The starting design is a 73-residue helical minibinder, and its target is a tail protein from metagenomes, possibly a single domain of it.

Target sequence: MPGETDQVKWRGVRPIYGIRGVWPAIDAVRVEAWKSAVGVAIETIYTVPANKKLFIASCFISSRLSANAACYGQVIVTDSGAVVKVYPYIHEYEIAGQMATGMYYMPALEAEAGWLVKVKSSHADLIATGIIHGWLEDA

Starting design: QNRSYSLSPEEIIEEIQQNGRLPEDLSDEQIREAVDYAADYLKDHPVAKVILEDKNNSPEERLQLLAQVMQQQ

The two are predicted to dock like this:
């Protein structure tokens, strides 16, 4: 009888100690998002929906530098007022070429409703694509 | 009792690397000292030089970027 108790016992198991971001809830919504920043630019990868919290499980930067230069690509998380709140990953260059590097997070990095995940490219000859994987849960 | 008031430059950088966030309530002096520490650690690093020379970077941005570069070493 599913009656007055919610039949959510088969949903995903959260950590015993109430720490969020180790294991997604069974009703969590998967997020896979990417965006490229070309030249000196910042671009939005993902905007966290209202009433949700984003859990970023991994962050990668795939990039190409067309001429030798000291530069970097970076993924940042800002609030709606462009204040940086979380600094997930940086990707450094000196020599022209291509590479992809990233990081996994345990527990996942958290971003609040209305916050923006962005990719930054610091140089005219750099193309930086920021790639995140994670999930949404209710805030 | 504010733990961020007592943090050394090394502890500030470690917290940024571990949590992906600046500690709350850092003083301007703490930020400057941490940037100086990171800049000395990375003194021959070309990307760190670009970060420090970019006039658009605030002290907080320099600290965070340098801490991330240090983590990649």
């Amino acid at each position: 009888m599913p009656g007055e108790t919610d039949q959510v016992k088969w949903r995903g198991v959260r950590p015993i100690y109430g720490i969020r971001g180790v294991w997604p809830a069974i009703d969590a919504v998967r997020v896979e998002a990417w965006k490229s920043a070309v030249g000196v630019a910042i671009e939005t990868i993902y905007t966290v929906p209202a009433n949700k919290k984003l859990f970023i499980a991994s962050c990668f930067i795939s990039s190409r530098l067309s001429a030798n230069a000291a530069c970097y690509g970076q993924v940042i998380v800002t609030d709606s007022g462009a204040v940086v709140k979380v600094y997930p990953y940086i990707h450094e260059y000196e020599i022209a070429g291509q590479m992809a590097t990233g990081m996994y997070y345990m527990p996942a990095l958290e971003a609040e409703a209305g916050w923006l995940v962005k990719v930054k490219s610091s140089h005219a000859d750099l193309i930086a694509t920021g790639i995140i994987h994670g999930w949404l849960e209710d805030a | 009792q504010n733990r961020s008031y007592s943090l050394s430059p090394e502890e500030i950088i470690e917290e940024i690397q571990q949590n992906g966030r600046l500690p709350e309530d850092l003083s301007d002096e703490q930020i400057r000292e941490a940037v100086d520490y990171a800049a000395d650690y990375l003194k021959d690093h070309p990307v760190a030089k670009v970060i420090l020379e970019d006039k658009n970077n605030s002290p907080e941005e320099r600290l965070q970027l340098l801490a991330q570069v240090m983590q990649q070493q």

All structures are computed, and every effect on binding is inferred from those models rather than measured.

The binder lays its third and fourth helices against the target's strands and adjoining loops. On helix 3, Pro46 rests on target Glu94, while Val47, Val50 and Ile51 cover a patch formed by target Ala70, Tyr72 and Glu92. Just before this helix, His45 hydrogen-bonds to that glutamate. On helix 4, Gln64, Leu65, Gln68 and Val69 meet target Tyr72, Gln74, Tyr87, Ile90 and Glu92. In an earlier binder loop, Gly20 and Arg21 hydrogen-bond to the backbone of target Tyr87 and Glu110, respectively.

## Design 1: position 65

Alanine in place of Leu65 is predicted to benefit binding. The leucine on helix 4 packs against target Tyr72 and Gln74, whereas alanine only grazes Gln74 and Ile90. Binder Gln64 and Gln68 lose their hydrogen bonds to Gln74, but Val50 now reaches target Tyr72, and binder Asp54 gains a hydrogen bond to that tyrosine and a salt bridge to target Lys120. Removing bulk probably lets the binder settle more closely around the ring. This becomes the working design.

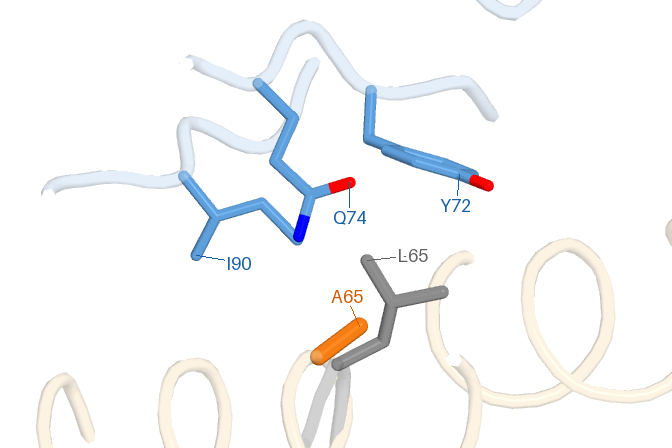
Alanine in place of Leu65, with the old side chain in gray, the new one in orange and target Tyr72, Gln74 and Ile90 in blue. Throughout, dashed lines are the polar contacts of just the one model drawn; only those that persist from model to model count as bonds in the text.

## Design 2: positions 46 and 51

With valine in place of Pro46 and glutamate in place of Ile51, predicted affinity falls sharply, and no reliable bound arrangement emerges. In the working design, these helix 3 residues lie against target Glu94 and Tyr72, respectively. A charged side chain is a poor match for an aromatic face, although the loss of proline could also be responsible. Neither substitution is kept.

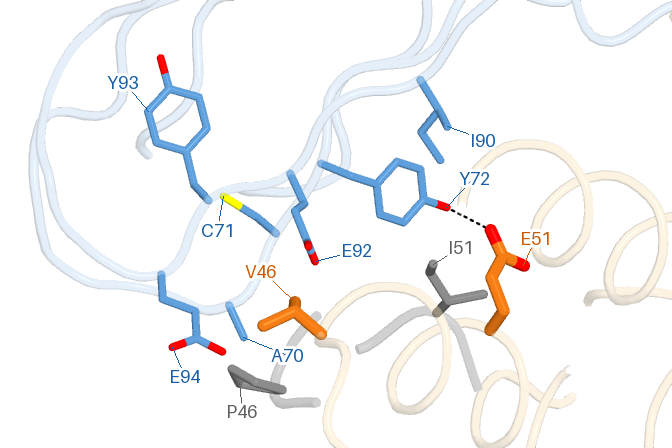
Valine in place of Pro46 and glutamate in place of Ile51, near target Ala70, Tyr72, Glu92 and Glu94.

## Design 3: positions 64 and 65

The binder bearing phenylalanine in place of Gln64 and glycine in place of Ala65 is expected to engage the target about as tightly as the working design does. Phenylalanine retains the packing on target Tyr87 and extends it to Val84, while glycine barely reaches the target. Binder Val47 loses contact with target Ala70. The extra packing may be offset by glycine's low helix propensity, but the two effects cannot be separated. The working design stands.

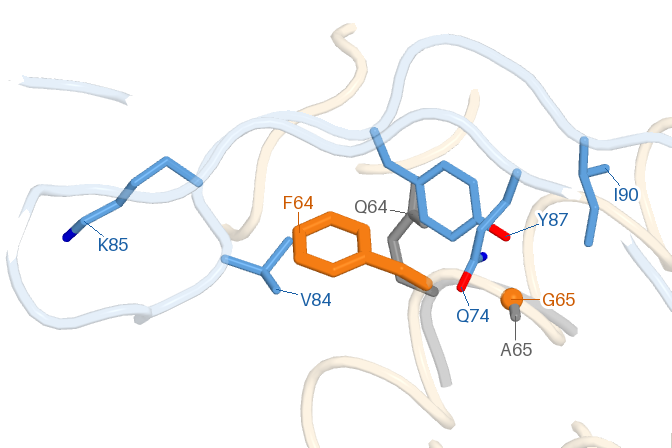
Phenylalanine in place of Gln64 and glycine in place of Ala65, near target Val84, Tyr87 and Ile90.

## Design 4: position 51

Modelled binding drops far below that of the working design with glycine in place of Ile51. The complex is too uncertain to interpret, but glycine removes a side chain that covers target Tyr72 and may also loosen helix 3. The substitution is discarded.

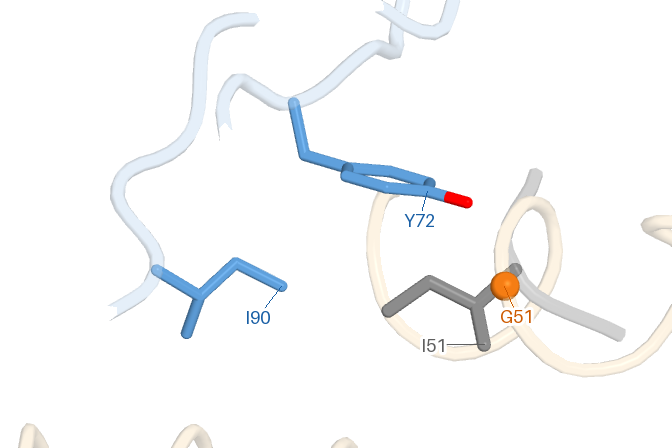
Glycine in place of Ile51, beside target Tyr72 and Ile90.

## Design 5: position 50

Arginine in place of Val50 is predicted to be very harmful, leaving the binder without a well-defined position on the target. Valine fits against target Ala70 and Tyr72, and a long, charged side chain probably cannot be accommodated on this compact nonpolar patch. Valine stays.

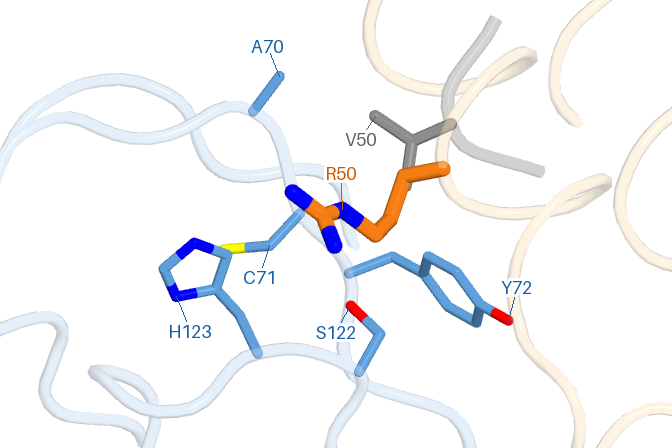
Arginine in place of Val50, near target Ala70, Tyr72 and Ser122.

## Design 6: position 64

When methionine is put in place of Gln64, predicted affinity rises. Both residues pack on target Tyr87 from helix 4, and the only change elsewhere is that binder Val47 leaves target Ala70, so the contacts alone do not explain the gain. A flexible, nonpolar side chain may suit the ring better than an amide that has lost its hydrogen bond to the target. Met64 joins Ala65 in the working design.

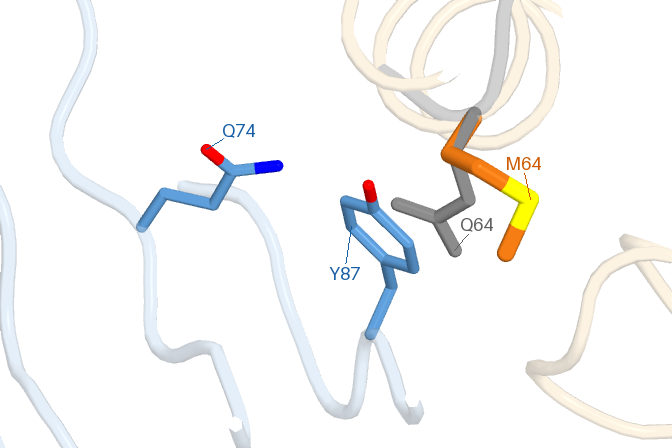
Methionine in place of Gln64, beside target Gln74 and Tyr87.

## Design 7: positions 45 and 69

With tyrosine in place of His45 and isoleucine in place of Val69, the binder is predicted to engage the target less tightly than the working design does. Tyrosine gives up the histidine's hydrogen bond to target Glu92 and only brushes Glu94. Isoleucine keeps the valine's contact with target Ile90 but not with Glu92. Although binder Val47 regains target Ala70, the loop carrying Gly20 and Arg21 loses its hold on target Val86, Tyr87 and Glu110. This suggests that the added bulk shifts the whole binder, and both substitutions are dropped.

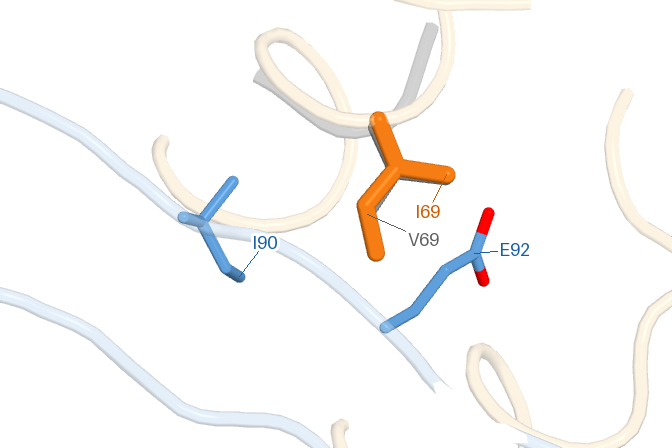
Isoleucine in place of Val69, beside target Ile90 and Glu92.

## Design 8: position 60

In the model, binding moves neither up nor down with glutamine in place of Glu60. The glutamate on helix 4 only skims target Tyr87, and glutamine makes no lasting contact. The charge at this peripheral position appears to matter little, and the working design is unchanged.

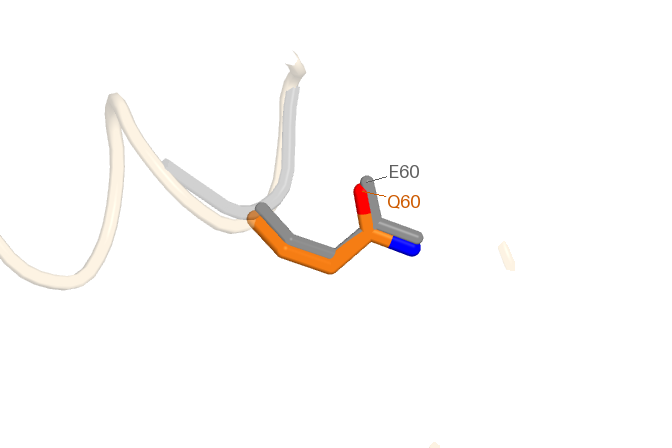
Glutamine in place of Glu60, with no target residue close enough to be drawn.

## Design 9: position 65

Glutamate in place of Ala65 is strongly detrimental to predicted binding, and no dependable complex is obtained. Alanine sits in light contact with target Gln74 and Ile90. Glutamate would restore bulk and bring a charge into the interface. Together with the leucine and glycine variants, this suggests that there is comfortable room only for a small residue, and alanine is retained.

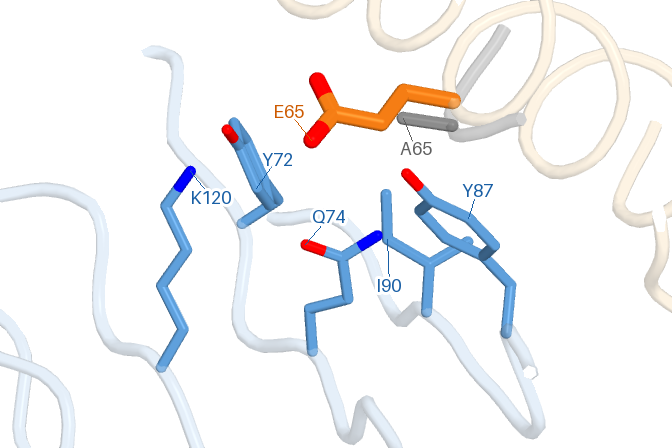
Glutamate in place of Ala65, near target Tyr72, Gln74 and Ile90.

## Design 10: position 72

With arginine in place of the binder's Gln72, predicted affinity holds about level. At this helix 4 position, arginine preserves the hydrogen bond to the backbone of target Ile90 and adds a salt bridge to Glu92. Binder Val47 regains target Ala70, but His45 loses its hydrogen bond to target Glu92 and Arg21 its packing on target Val86. These gains and losses may cancel, and the substitution is not adopted here.

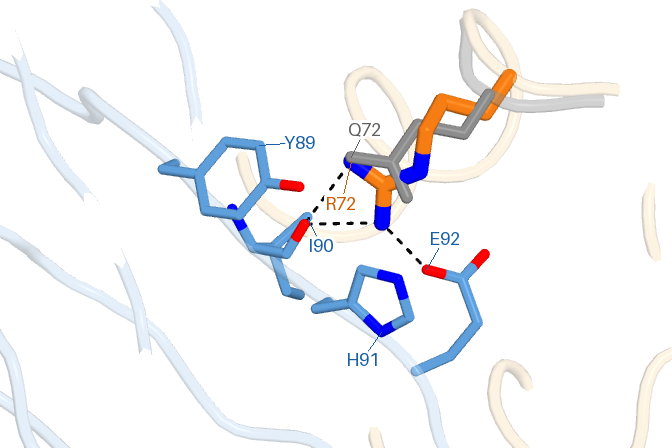
Arginine in place of binder Gln72, beside target Ile90, His91 and Glu92.

## Design 11: positions 45 and 47

The binder bearing tryptophan in place of His45 and glutamate in place of Val47 is expected to engage the target far less tightly than the working design does. Its placement is unresolved. Both original residues contact target Glu92, and Val47 also packs on target Tyr72. Glutamate could repel Glu92 and tryptophan could crowd it, so either may account for the result. Neither is carried forward.

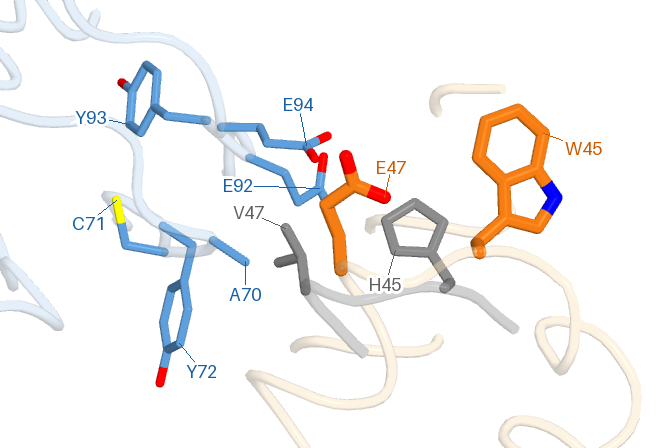
Tryptophan in place of His45 and glutamate in place of Val47, near target Tyr72, Glu92 and Glu94.

## Design 12: positions 57 and 60

Computed binding moves steeply downward with lysine in place of Asn57 and valine in place of Glu60, and the binder finds no convincing seat. Asn57, in the loop between helices 3 and 4, hydrogen-bonds to target Tyr72 and Lys120. Lysine would probably disrupt these bonds and set like charges together. That seems a likelier cause than the change at peripheral Glu60, although neither is tested alone. Both are set aside.

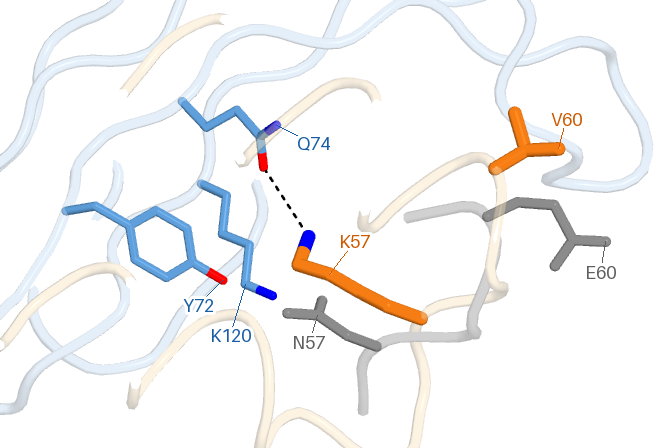
Lysine in place of Asn57 and valine in place of Glu60, near target Tyr72, Gln74 and Lys120.

## Design 13: position 21

Asparagine in place of Arg21 is predicted to harm binding. From its loop, arginine lies along target Val86 and hydrogen-bonds to the backbone of Glu110. Asparagine, apparently too short for either role, makes only slight contact with target Lys85. The return of binder Val47 to target Ala70 does not compensate, and arginine is kept.

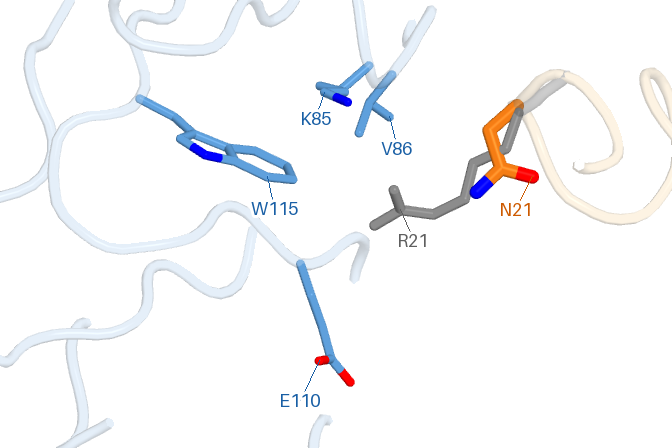
Asparagine in place of Arg21, near target Lys85, Val86 and Glu110.

## Design 14: position 20

When histidine is put in place of Gly20, predicted affinity rises markedly. The backbone-to-backbone hydrogen bond with target Tyr87 survives, and the new side chain bonds to the backbone of Tyr87 and Pro88 while packing against target Met103, Tyr105 and Leu109. Binder Gln68 also bonds to the Pro88 backbone, and Val47 regains target Ala70. The imidazole appears to fill a site that glycine leaves empty, offering a ring to its nonpolar surface and nitrogens to its exposed backbone. His20 enters the working design.

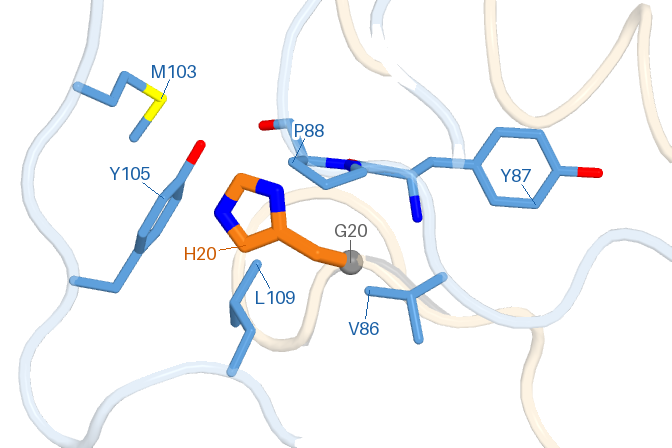
Histidine in place of Gly20, among target Tyr87, Pro88, Met103, Tyr105 and Leu109.

## Design 15: positions 18 and 61

With alanine in place of Gln18 and leucine in place of Glu61, the binder is predicted to engage the target less tightly than the working design does. Position 18, on helix 1, has no persistent target contact with either residue. On helix 4, the glutamate's packing against target Val84 gives way to glancing contacts with Gln74, Ile76 and Val84. Leucine may fit poorly here, but an indirect effect of the alanine cannot be excluded. Neither is retained.

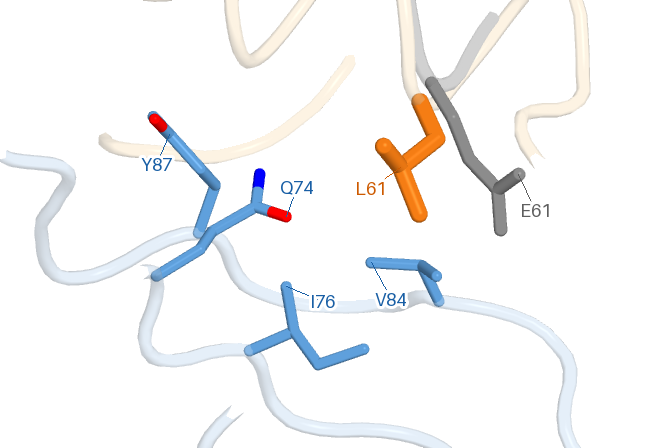
Leucine in place of Glu61, near target Gln74, Ile76, Val84 and Tyr87.

## Design 16: positions 61 and 72

Modelled binding moves upward with aspartate in place of Glu61 and arginine in place of the binder's Gln72. The shorter acid exchanges packing on target Val84 for a hydrogen bond to Tyr87. Arginine keeps the bond to the backbone of target Ile90, packs on His91 and forms a salt bridge with Glu92. Binder Gln68 loses its packing on target Tyr87 and Tyr89 and its bond to Pro88.

Arginine alone was neutral in design 10, but that binder lacked His20, so the gain cannot be assigned to either substitution. Both pass into the working design.

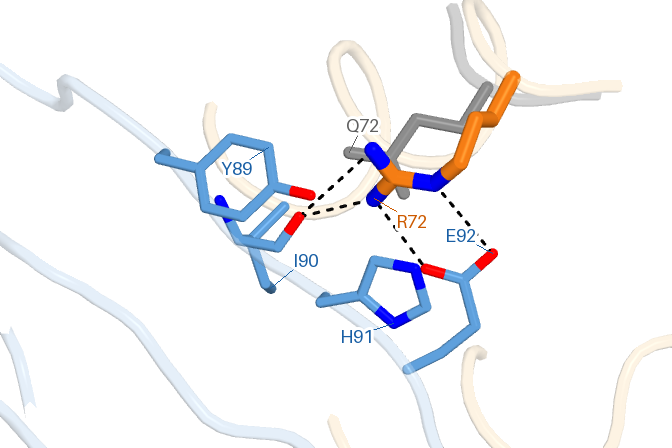
Arginine in place of binder Gln72, beside target Tyr89, Ile90, His91 and Glu92.

## Design 17: position 54

Asparagine in place of Asp54 is unfavorable for predicted binding. In the loop after helix 3, the amide retains the hydrogen bond to target Tyr72 but cannot form the salt bridge to Lys120. Because the two side chains are nearly the same shape, the loss points to the negative charge. Aspartate stays.

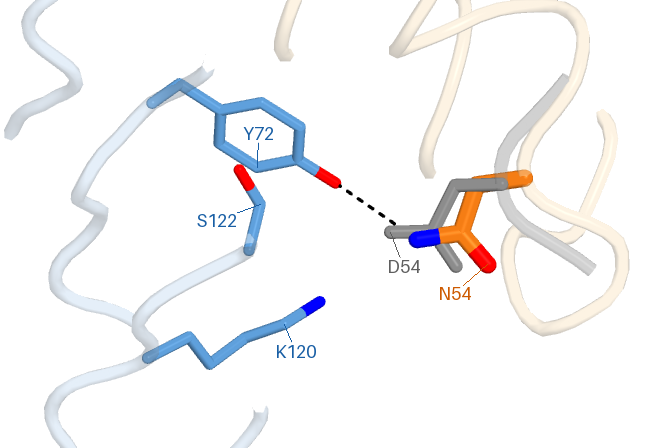
Asparagine in place of Asp54, near target Tyr72, Lys120 and Ser122.

## Design 18: position 60

With aspartate in place of Glu60, predicted affinity is essentially unchanged. Either acid makes only marginal contact with target Tyr87, which agrees with the earlier tolerance of glutamine here. The working design keeps glutamate.

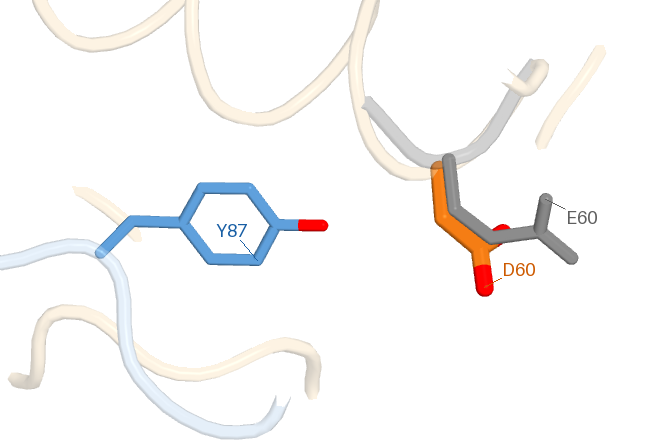
Aspartate in place of Glu60, beside target Tyr87.

## Design 19: position 54

The binder bearing valine in place of Asp54 is expected to engage the target much less tightly than the working design does. Valine loses the salt bridge to target Lys120 and the hydrogen bond to Tyr72, and binder Asn57 also loses its bond to that tyrosine. New contacts from binder Gln68 to target Pro88 and from Arg72 to target Ile90 do not make up the difference. The larger penalty than with asparagine suggests that hydrogen bonding matters here as well as charge. Valine is rejected.

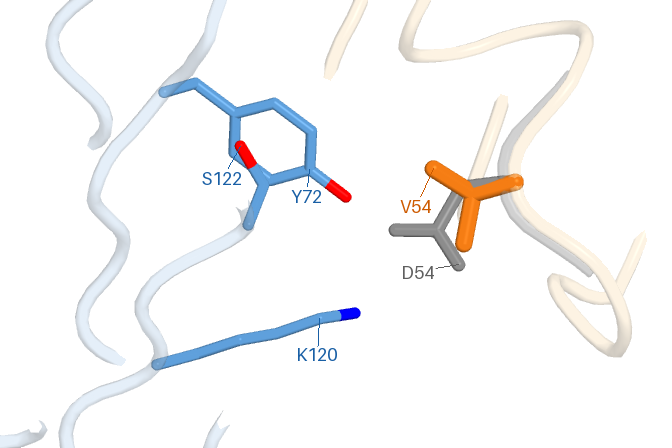
Valine in place of Asp54, near target Tyr72, Lys120 and Ser122.

## The final design

Design 16 is the best overall, carrying His20, Asp61, Met64, Ala65 and Arg72. Its interface is modelled with confidence, and it is predicted to bind far better than the starting design.

Final design: QNRSYSLSPEEIIEEIQQNHRLPEDLSDEQIREAVDYAADYLKDHPVAKVILEDKNNSPEDRLMALAQVMQRQ

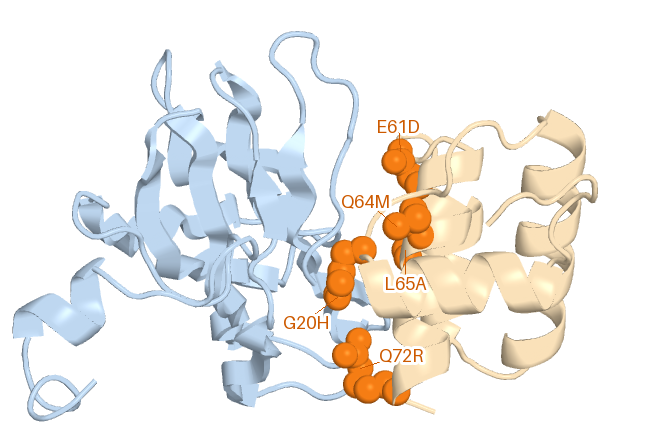
The final complex, with the target in pale blue, the binder in pale orange and the side chains that differ from the start as orange spheres.

## What the target favors

Around target Tyr72 and Ala70, the predictions favor compact nonpolar side chains at binder positions 47, 50 and 51, and a small residue such as alanine at 65. Beside this patch, they favor aspartate at 54, which pairs with both target Tyr72 and Lys120. Asn57 bonds to the same residues, though its contribution is not isolated.

Around target Tyr87, the models favor histidine at binder position 20, which joins backbone hydrogen bonds to packing on target Met103, Tyr105 and Leu109. They also prefer the long reach of arginine at 21 and methionine over glutamine at 64. Binder Asp61 and Arg72 are favored as a pair, engaging target Tyr87 and Glu92, while position 60 accepts glutamine or either acid.

The predictions argue against arginine at 50, glycine at 51, leucine or glutamate at 65, asparagine at 21 and removal of the charge at 54. With less certainty, because these substitutions are only tested in pairs, they also disfavor acids at 47 and 51, large aromatics at 45 and a positive charge at 57 facing target Lys120.